# Shaping a minibinder against Cyclase

This site on Cyclase sets an exposed β-strand beside a helix rich in arginine and glutamate. A binder has to satisfy backbone hydrogen bonds, charges of both signs and nonpolar side chains within one small area. All effects on binding are predictions drawn from modelled interfaces, and neither structures nor outcomes are measured.

Target sequence: MAYIYARHEVESYERWERVHEANAETRAAHGSLGSTVYRPTRGRDEAGTEVVLVVLEVADDRLDEMLAYSRSSELRETMEAAGVVGIRDSAVVEKVHEMDA

Starting binder, 82 residues: GDERMILTKEELEELAREVVEKYGEEYTASVRVSSEGEYYVYFDSDADGFKFYRRFRPVDADQVEVARRRLEEALEDLAKYR

Structure prediction before any mutation:
């Protein structure tokens, strides 16, 4: 199981969310098994924009396919239409530890 | 003259290339124009597996240093996470 996270800076969470939901079938076609979305409740953000943290779960044997999609003109157009201003950071990660409390 | 000019897509591409050279050329810079007319600057690197980008609105020529600083900050952030 591979995970990808990205912290997007967006103009409007609601606009971004609508596009994110509409793009779900496309993400699944490229190997996404699901996504979890977080918004900061505290922190240092620029005025007039919002930060959205997305964590995608990706099938291990389709990670390269998802990464190719992430660089595609199709996804770039989708993110631009969603009002993404930029990406603060992102990485491919693995879950190396998990614990209840 | 003194009349303000908007930084063109090509001028922004050149500026982005100049900024990339500062970081040792591991990134390739490109500029896209969105359907709403906004510029997006993308930095690509084989090492990252992901592309970083920042949206820019058309920039007056006398604001080139502001655009340069924003591009430099974007690459500085990328360098911190590598």

The binder's first two strands face target R76 and E80, while its third runs along target V85 to R88. Changes always refer to the binder. Each mutant is made from the running best and compared with it, beginning with the starting design.

## S30N and R54Y

With S30N and R54Y, the mutant ranks far worse, and no reliable pose emerges. Binder S30 only grazes target R76, but R54 forms a salt bridge with target E9 that tyrosine cannot make. That loss may contribute, though the two changes cannot be separated.

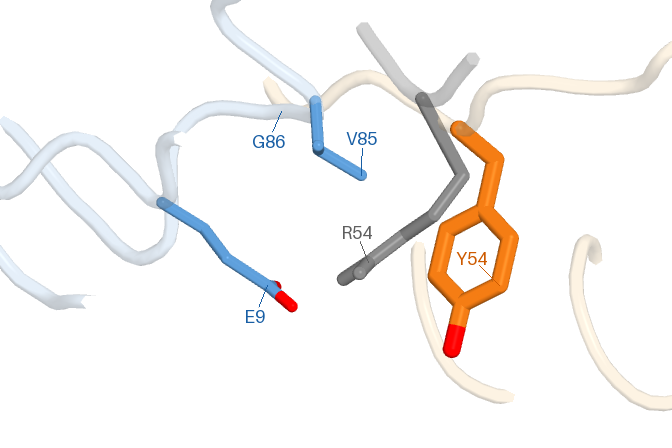
R54Y is overlaid on the earlier pose near target E9, V85 and G86, with the old side chain gray, the new orange and target residues blue. Only one of the repeated predictions is pictured each time, with dashes for its possible hydrogen bonds; the text follows the consensus of the predictions, so the two can differ.

## D44L and F52K

D44L with F52K ranks far worse and leaves the binding mode uncertain. On strand 2, leucine removes the charge that pairs with target R76. On strand 3, lysine replaces a ring lying against target I87 and R88, and might be repelled by that arginine.

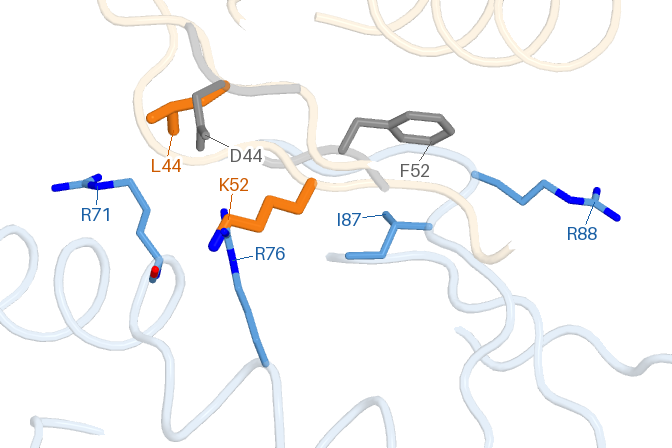
F52K and D44L are overlaid on the earlier pose beside target R71, R76, I87 and R88.

## K51F, Y53M and A74L

Together, K51F, Y53M and A74L rank far better and become the running best. On strand 3, K51 rests against target R71 with its positive charge close to R76. Phenylalanine instead packs against target S70, R76, M79 and I87, while its backbone hydrogen-bonds to S90. Trading repulsion for nonpolar packing is a plausible benefit.

M53 keeps the tyrosine's contacts with target V84, G86 and I87 and adds a backbone hydrogen bond to I87. On helix 2, L74 reaches target R88, where alanine makes no lasting contact. Any of the three could contribute.

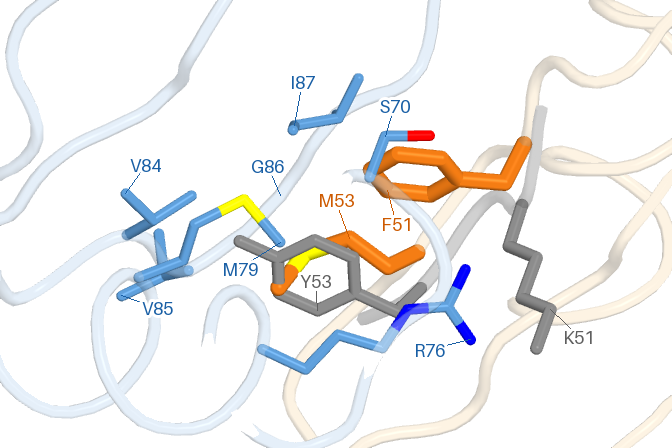
K51F and Y53M are shown with target S70, R76, M79 and V84 to I87.

## Y40K and F50R

The Y40K, F50R mutant ranks worse. K40 keeps the hydrogen bond to the target's V84 backbone but gives up the tyrosine's packing on E80. R50 bonds to the target's S90 backbone, which phenylalanine only skims. Elsewhere, binder Y42 loses its hydrogen bond to target E80 and F51 leaves R76, suggesting a looser hold on the helix.

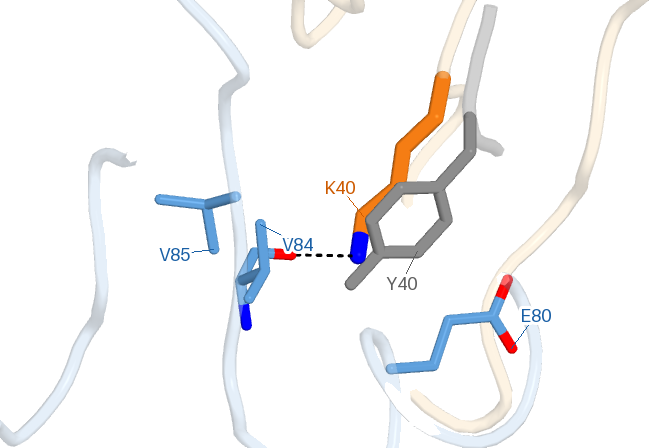
Y40K is shown beside target E80, V84 and V85.

## Y42I, D48Q and F51Y

Combining Y42I, D48Q and F51Y ranks far worse, with no dependable pose. Isoleucine cannot reproduce Y42's hydrogen bond to target E80, and Y51 may push a hydroxyl into nonpolar surroundings near target M79 and I87. Loop residue D48 has little target contact to lose.

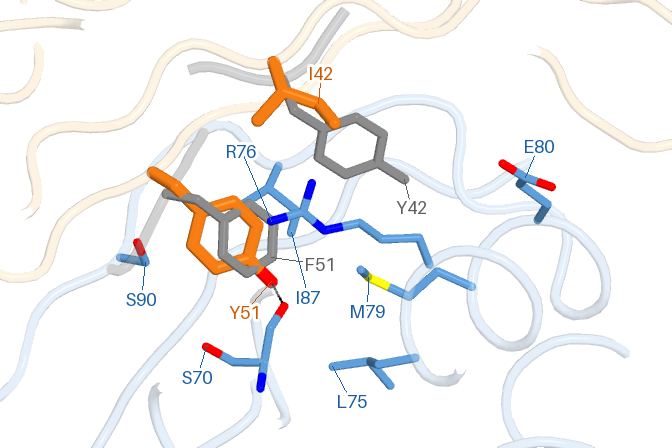
F51Y and Y42I are shown with target S70, R76, M79, E80 and I87.

## S30F, Y42Q and D77N

The mutant carrying S30F, Y42Q and D77N ranks far worse and cannot be placed with confidence. Binder S30 and D77 only brush the target. Y42 both lies against target R76 and bonds to E80, and glutamine, although polar, may lack the reach and flat face to do both.

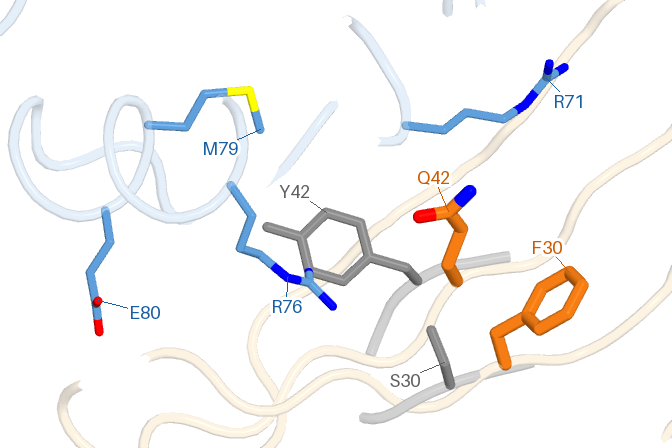
Y42Q and S30F appear beside target R71, R76, M79 and E80.

## R32K, F51M and F52D

R32K, F51M and F52D give a mutant that ranks far worse, its pose unresolved. Lysine keeps the charge that pairs with target E80 but lacks arginine's flat guanidinium group, which can stack against target R76. The other changes strip both rings from the middle of strand 3, probably costing packing.

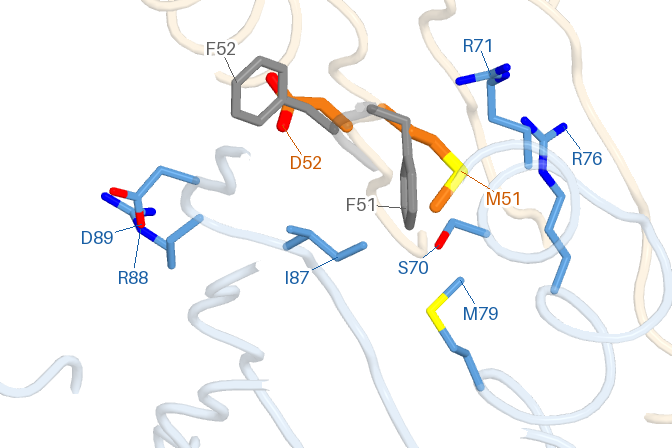
F51M and F52D are shown with target S70, R76, M79 and I87 to D89.

## R32L, F51M and R55Y

With R32L, F51M and R55Y, the design ranks far worse and yields no trustworthy complex. The arginine changes remove the charges that pair with target E80 and E11, respectively. F51M again has companions, so its own effect remains unknown.

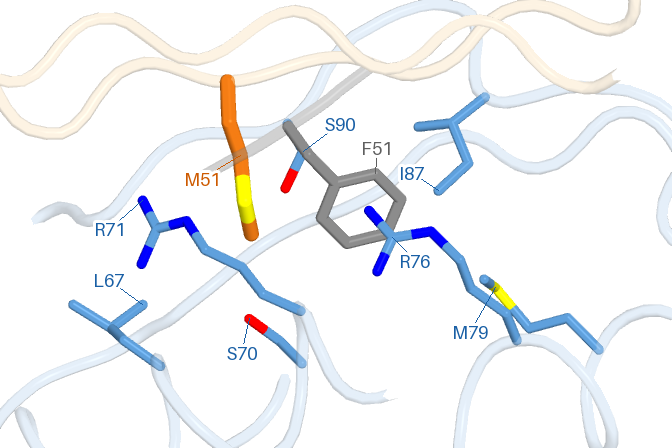
F51M is shown among target L67, S70, R71, R76, M79, I87 and S90.

## F50P, R57Q and D77N

The combination of F50P, R57Q and D77N ranks worse. Proline gains packing on target S90 and A91, but lacks a backbone NH and often distorts strands. In the loop, Q57 loses the arginine's salt bridge to target E11. N77, like the aspartate, only grazes target R88. The lost bridge or strand strain may outweigh the new packing.

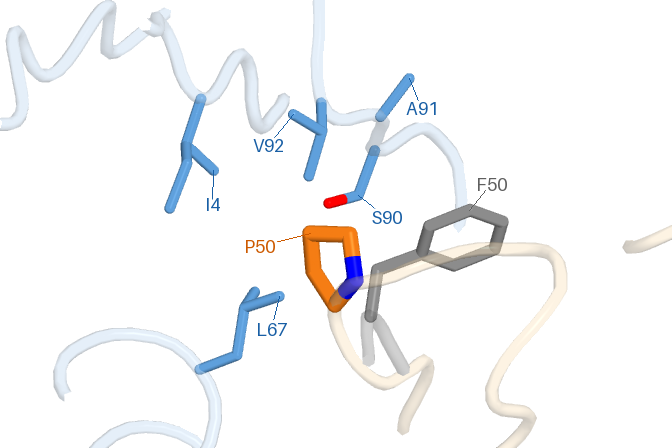
F50P is shown beside target I4, L67, S90, A91 and V92.

## R32Y and F52L

Pairing R32Y with F52L ranks far worse. Y32 still lies against target R76 but offers E80 a neutral hydrogen bond in place of a salt bridge. L52 keeps target R88 and D89 and lets go of S90. The Y42 bond to target E80 and F51 packing on R76 also vanish, suggesting a disturbance beyond the changed residues.

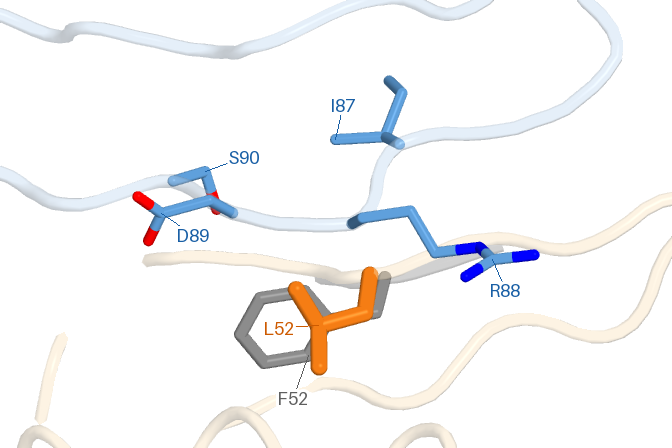
F52L is shown against target I87, R88, D89 and S90.

## D2E, R32E and D44T

Changed by D2E, R32E and D44T, the binder ranks far worse. Position 2 stays out of steady contact. E32 forfeits the salt bridge to target E80, T44 forfeits the one to R76, and both are left with glancing contacts. Losing this complementary charge pattern is a likely cause.

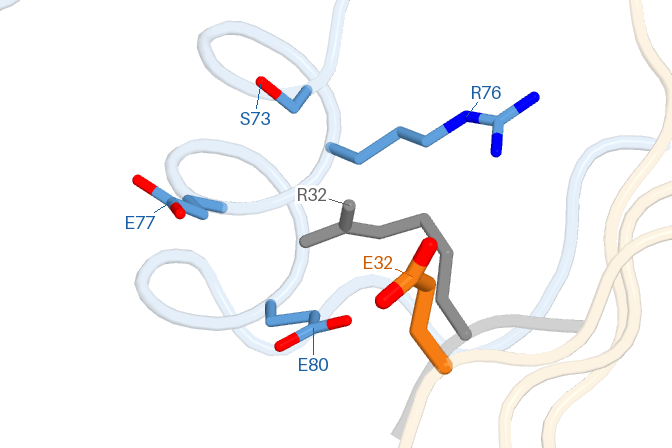
R32E is shown near target S73, R76, E77 and E80.

## S30V, R54E and R57Q

The S30V, R54E, R57Q mutant ranks far worse. Positions 30 and 54 hardly meet the target before or after, while Q57 again drops the bridge to target E11. Binder F51 also loses target R76 and its backbone bond to S90. The direct contacts do not readily explain so large a fall.

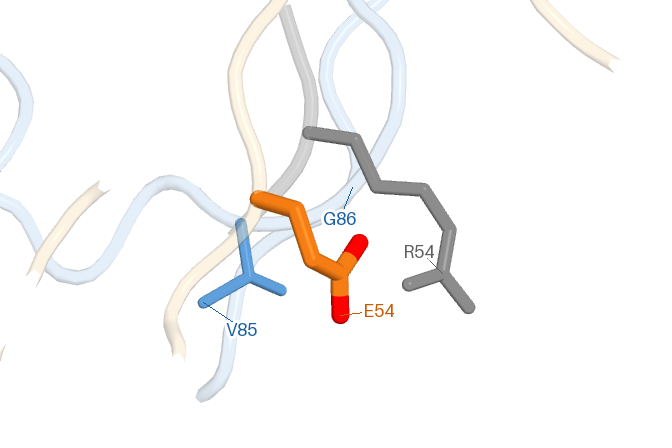
R54E is shown beside target V85 and G86.

## R32Y and Y40H

R32Y alongside Y40H ranks far worse. Y32 packs against target R76, E77 and E80 and hydrogen-bonds to E80, but the salt bridge is gone. The shorter H40 loses both the packing on target E80 and the bond to V84's backbone. New hydrogen bonds from binder S30 and S35 apparently do not compensate.

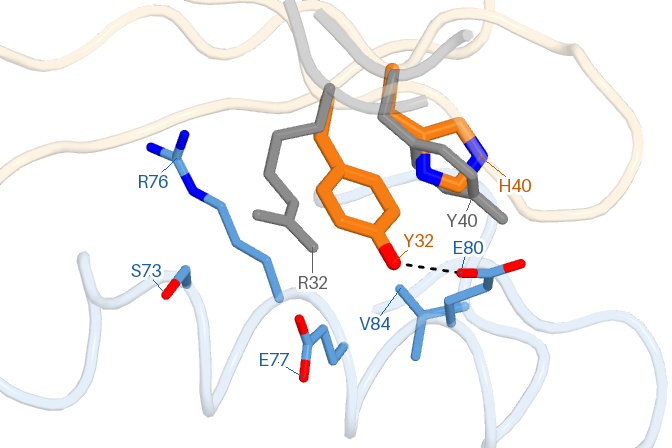
R32Y and Y40H are shown with target S73, R76, E77, E80 and V84.

## D44I and F51L

With D44I and F51L, the mutant ranks far worse. I44 still touches target R71 but cannot pair with R76. L51 sits against those arginines and gives up the ring's contacts with target S70, M79 and I87. Nonpolar character alone may therefore be insufficient at 51, though the lost salt bridge confounds the comparison.

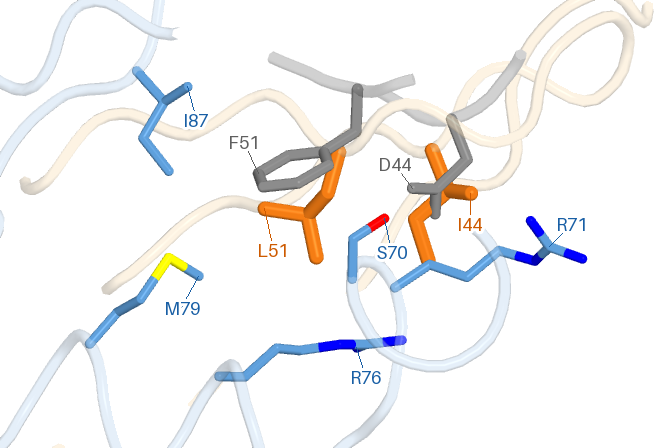
F51L and D44I are shown with target S70, R71, R76, M79 and I87.

## E25S and F50T

E25S plus F50T ranks better and takes over as the running best. Loop position 25 makes no steady target contact with either residue. T50 settles against target A91, which phenylalanine only skims, and binder L78 gains packing on target R88. Threonine's β-branching may suit the strand, although an indirect effect of S25 remains possible.

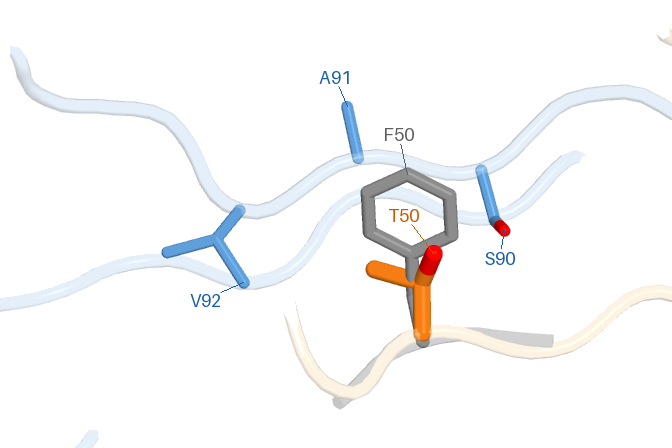
F50T is shown beside target S90, A91 and V92.

## D48T and F52V

The D48T, F52V mutant ranks better and is carried forward. T48, like the aspartate, only brushes target L67 and V92. Valine shrinks position 52's contact from target I87 through S90 to R88 alone. On helix 2, binder L74 and D77 now pack on target R88 as L78 leaves it, and binder K80 forms a salt bridge with target D89. The smaller, strand-favoring valine may make room for this helix, but its effect is not isolated.

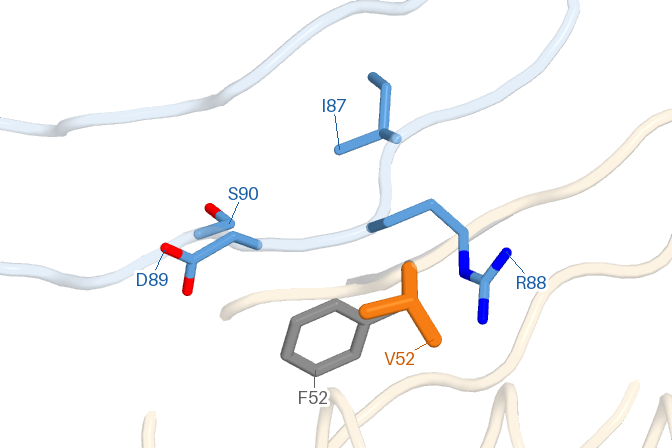
F52V is shown against target I87, R88, D89 and S90.

## R32E and V52H

Introducing R32E and V52H ranks far worse. E32 exchanges salt bridges with target E77 and E80 for bridges with R71 and R76, and H52 adds hydrogen bonds to the target backbone at D89 and S90. However, binder D44 loses its bridge to target R76, Y42 loses its bond to E80, and binder E38 approaches the like-charged E80. The new pairings seem to displace a more favorable network.

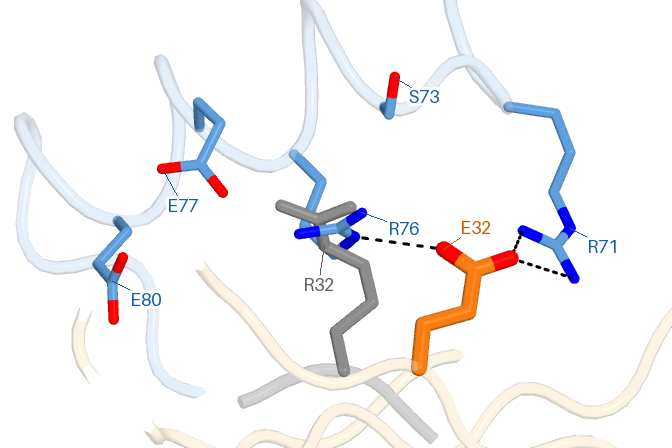
R32E is shown with target R71, S73, R76, E77 and E80.

## The resulting design

The overall best carries E25S, D48T, F50T, K51F, F52V, Y53M and A74L. It ranks far better than the start, and its interface is predicted with confidence.

Final sequence: GDERMILTKEELEELAREVVEKYGSEYTASVRVSSEGEYYVYFDSDATGTFVMRRFRPVDADQVEVARRRLEELLEDLAKYR

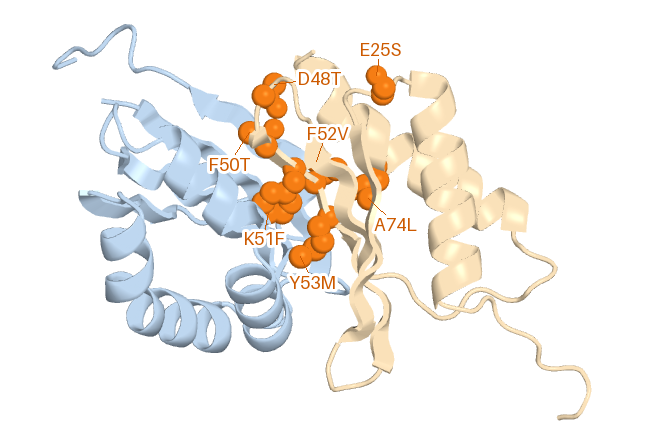
The final complex shows the target in pale blue, the binder in pale orange and the changed side chains as orange spheres.

## What the target wants

Against the target helix, the predictions favor complementary charges with aromatic support: binder R32 pairing with target E77 and E80, D44 with R76, Y42 touching R76 and bonding to E80, and Y40 packing on E80.

On strand 3, they favor phenylalanine at 51, against target S70, R76, M79 and I87, flanked by compact, β-branched T50 and V52. Binder M53 and R55 make backbone hydrogen bonds with target I87 and V85, and R55 pairs with E11. Helix 2 extends the interface, with L74 and D77 on target R88, and K80 and Y81 on target D89.

The predictions argue against replacing binder R32, Y40, Y42, D44, F51 or R57, placing charge at 52, and accepting new contacts at the expense of the network around target R76 and E80. Every mutant combines changes, so these preferences are inferences from patterns across mutants.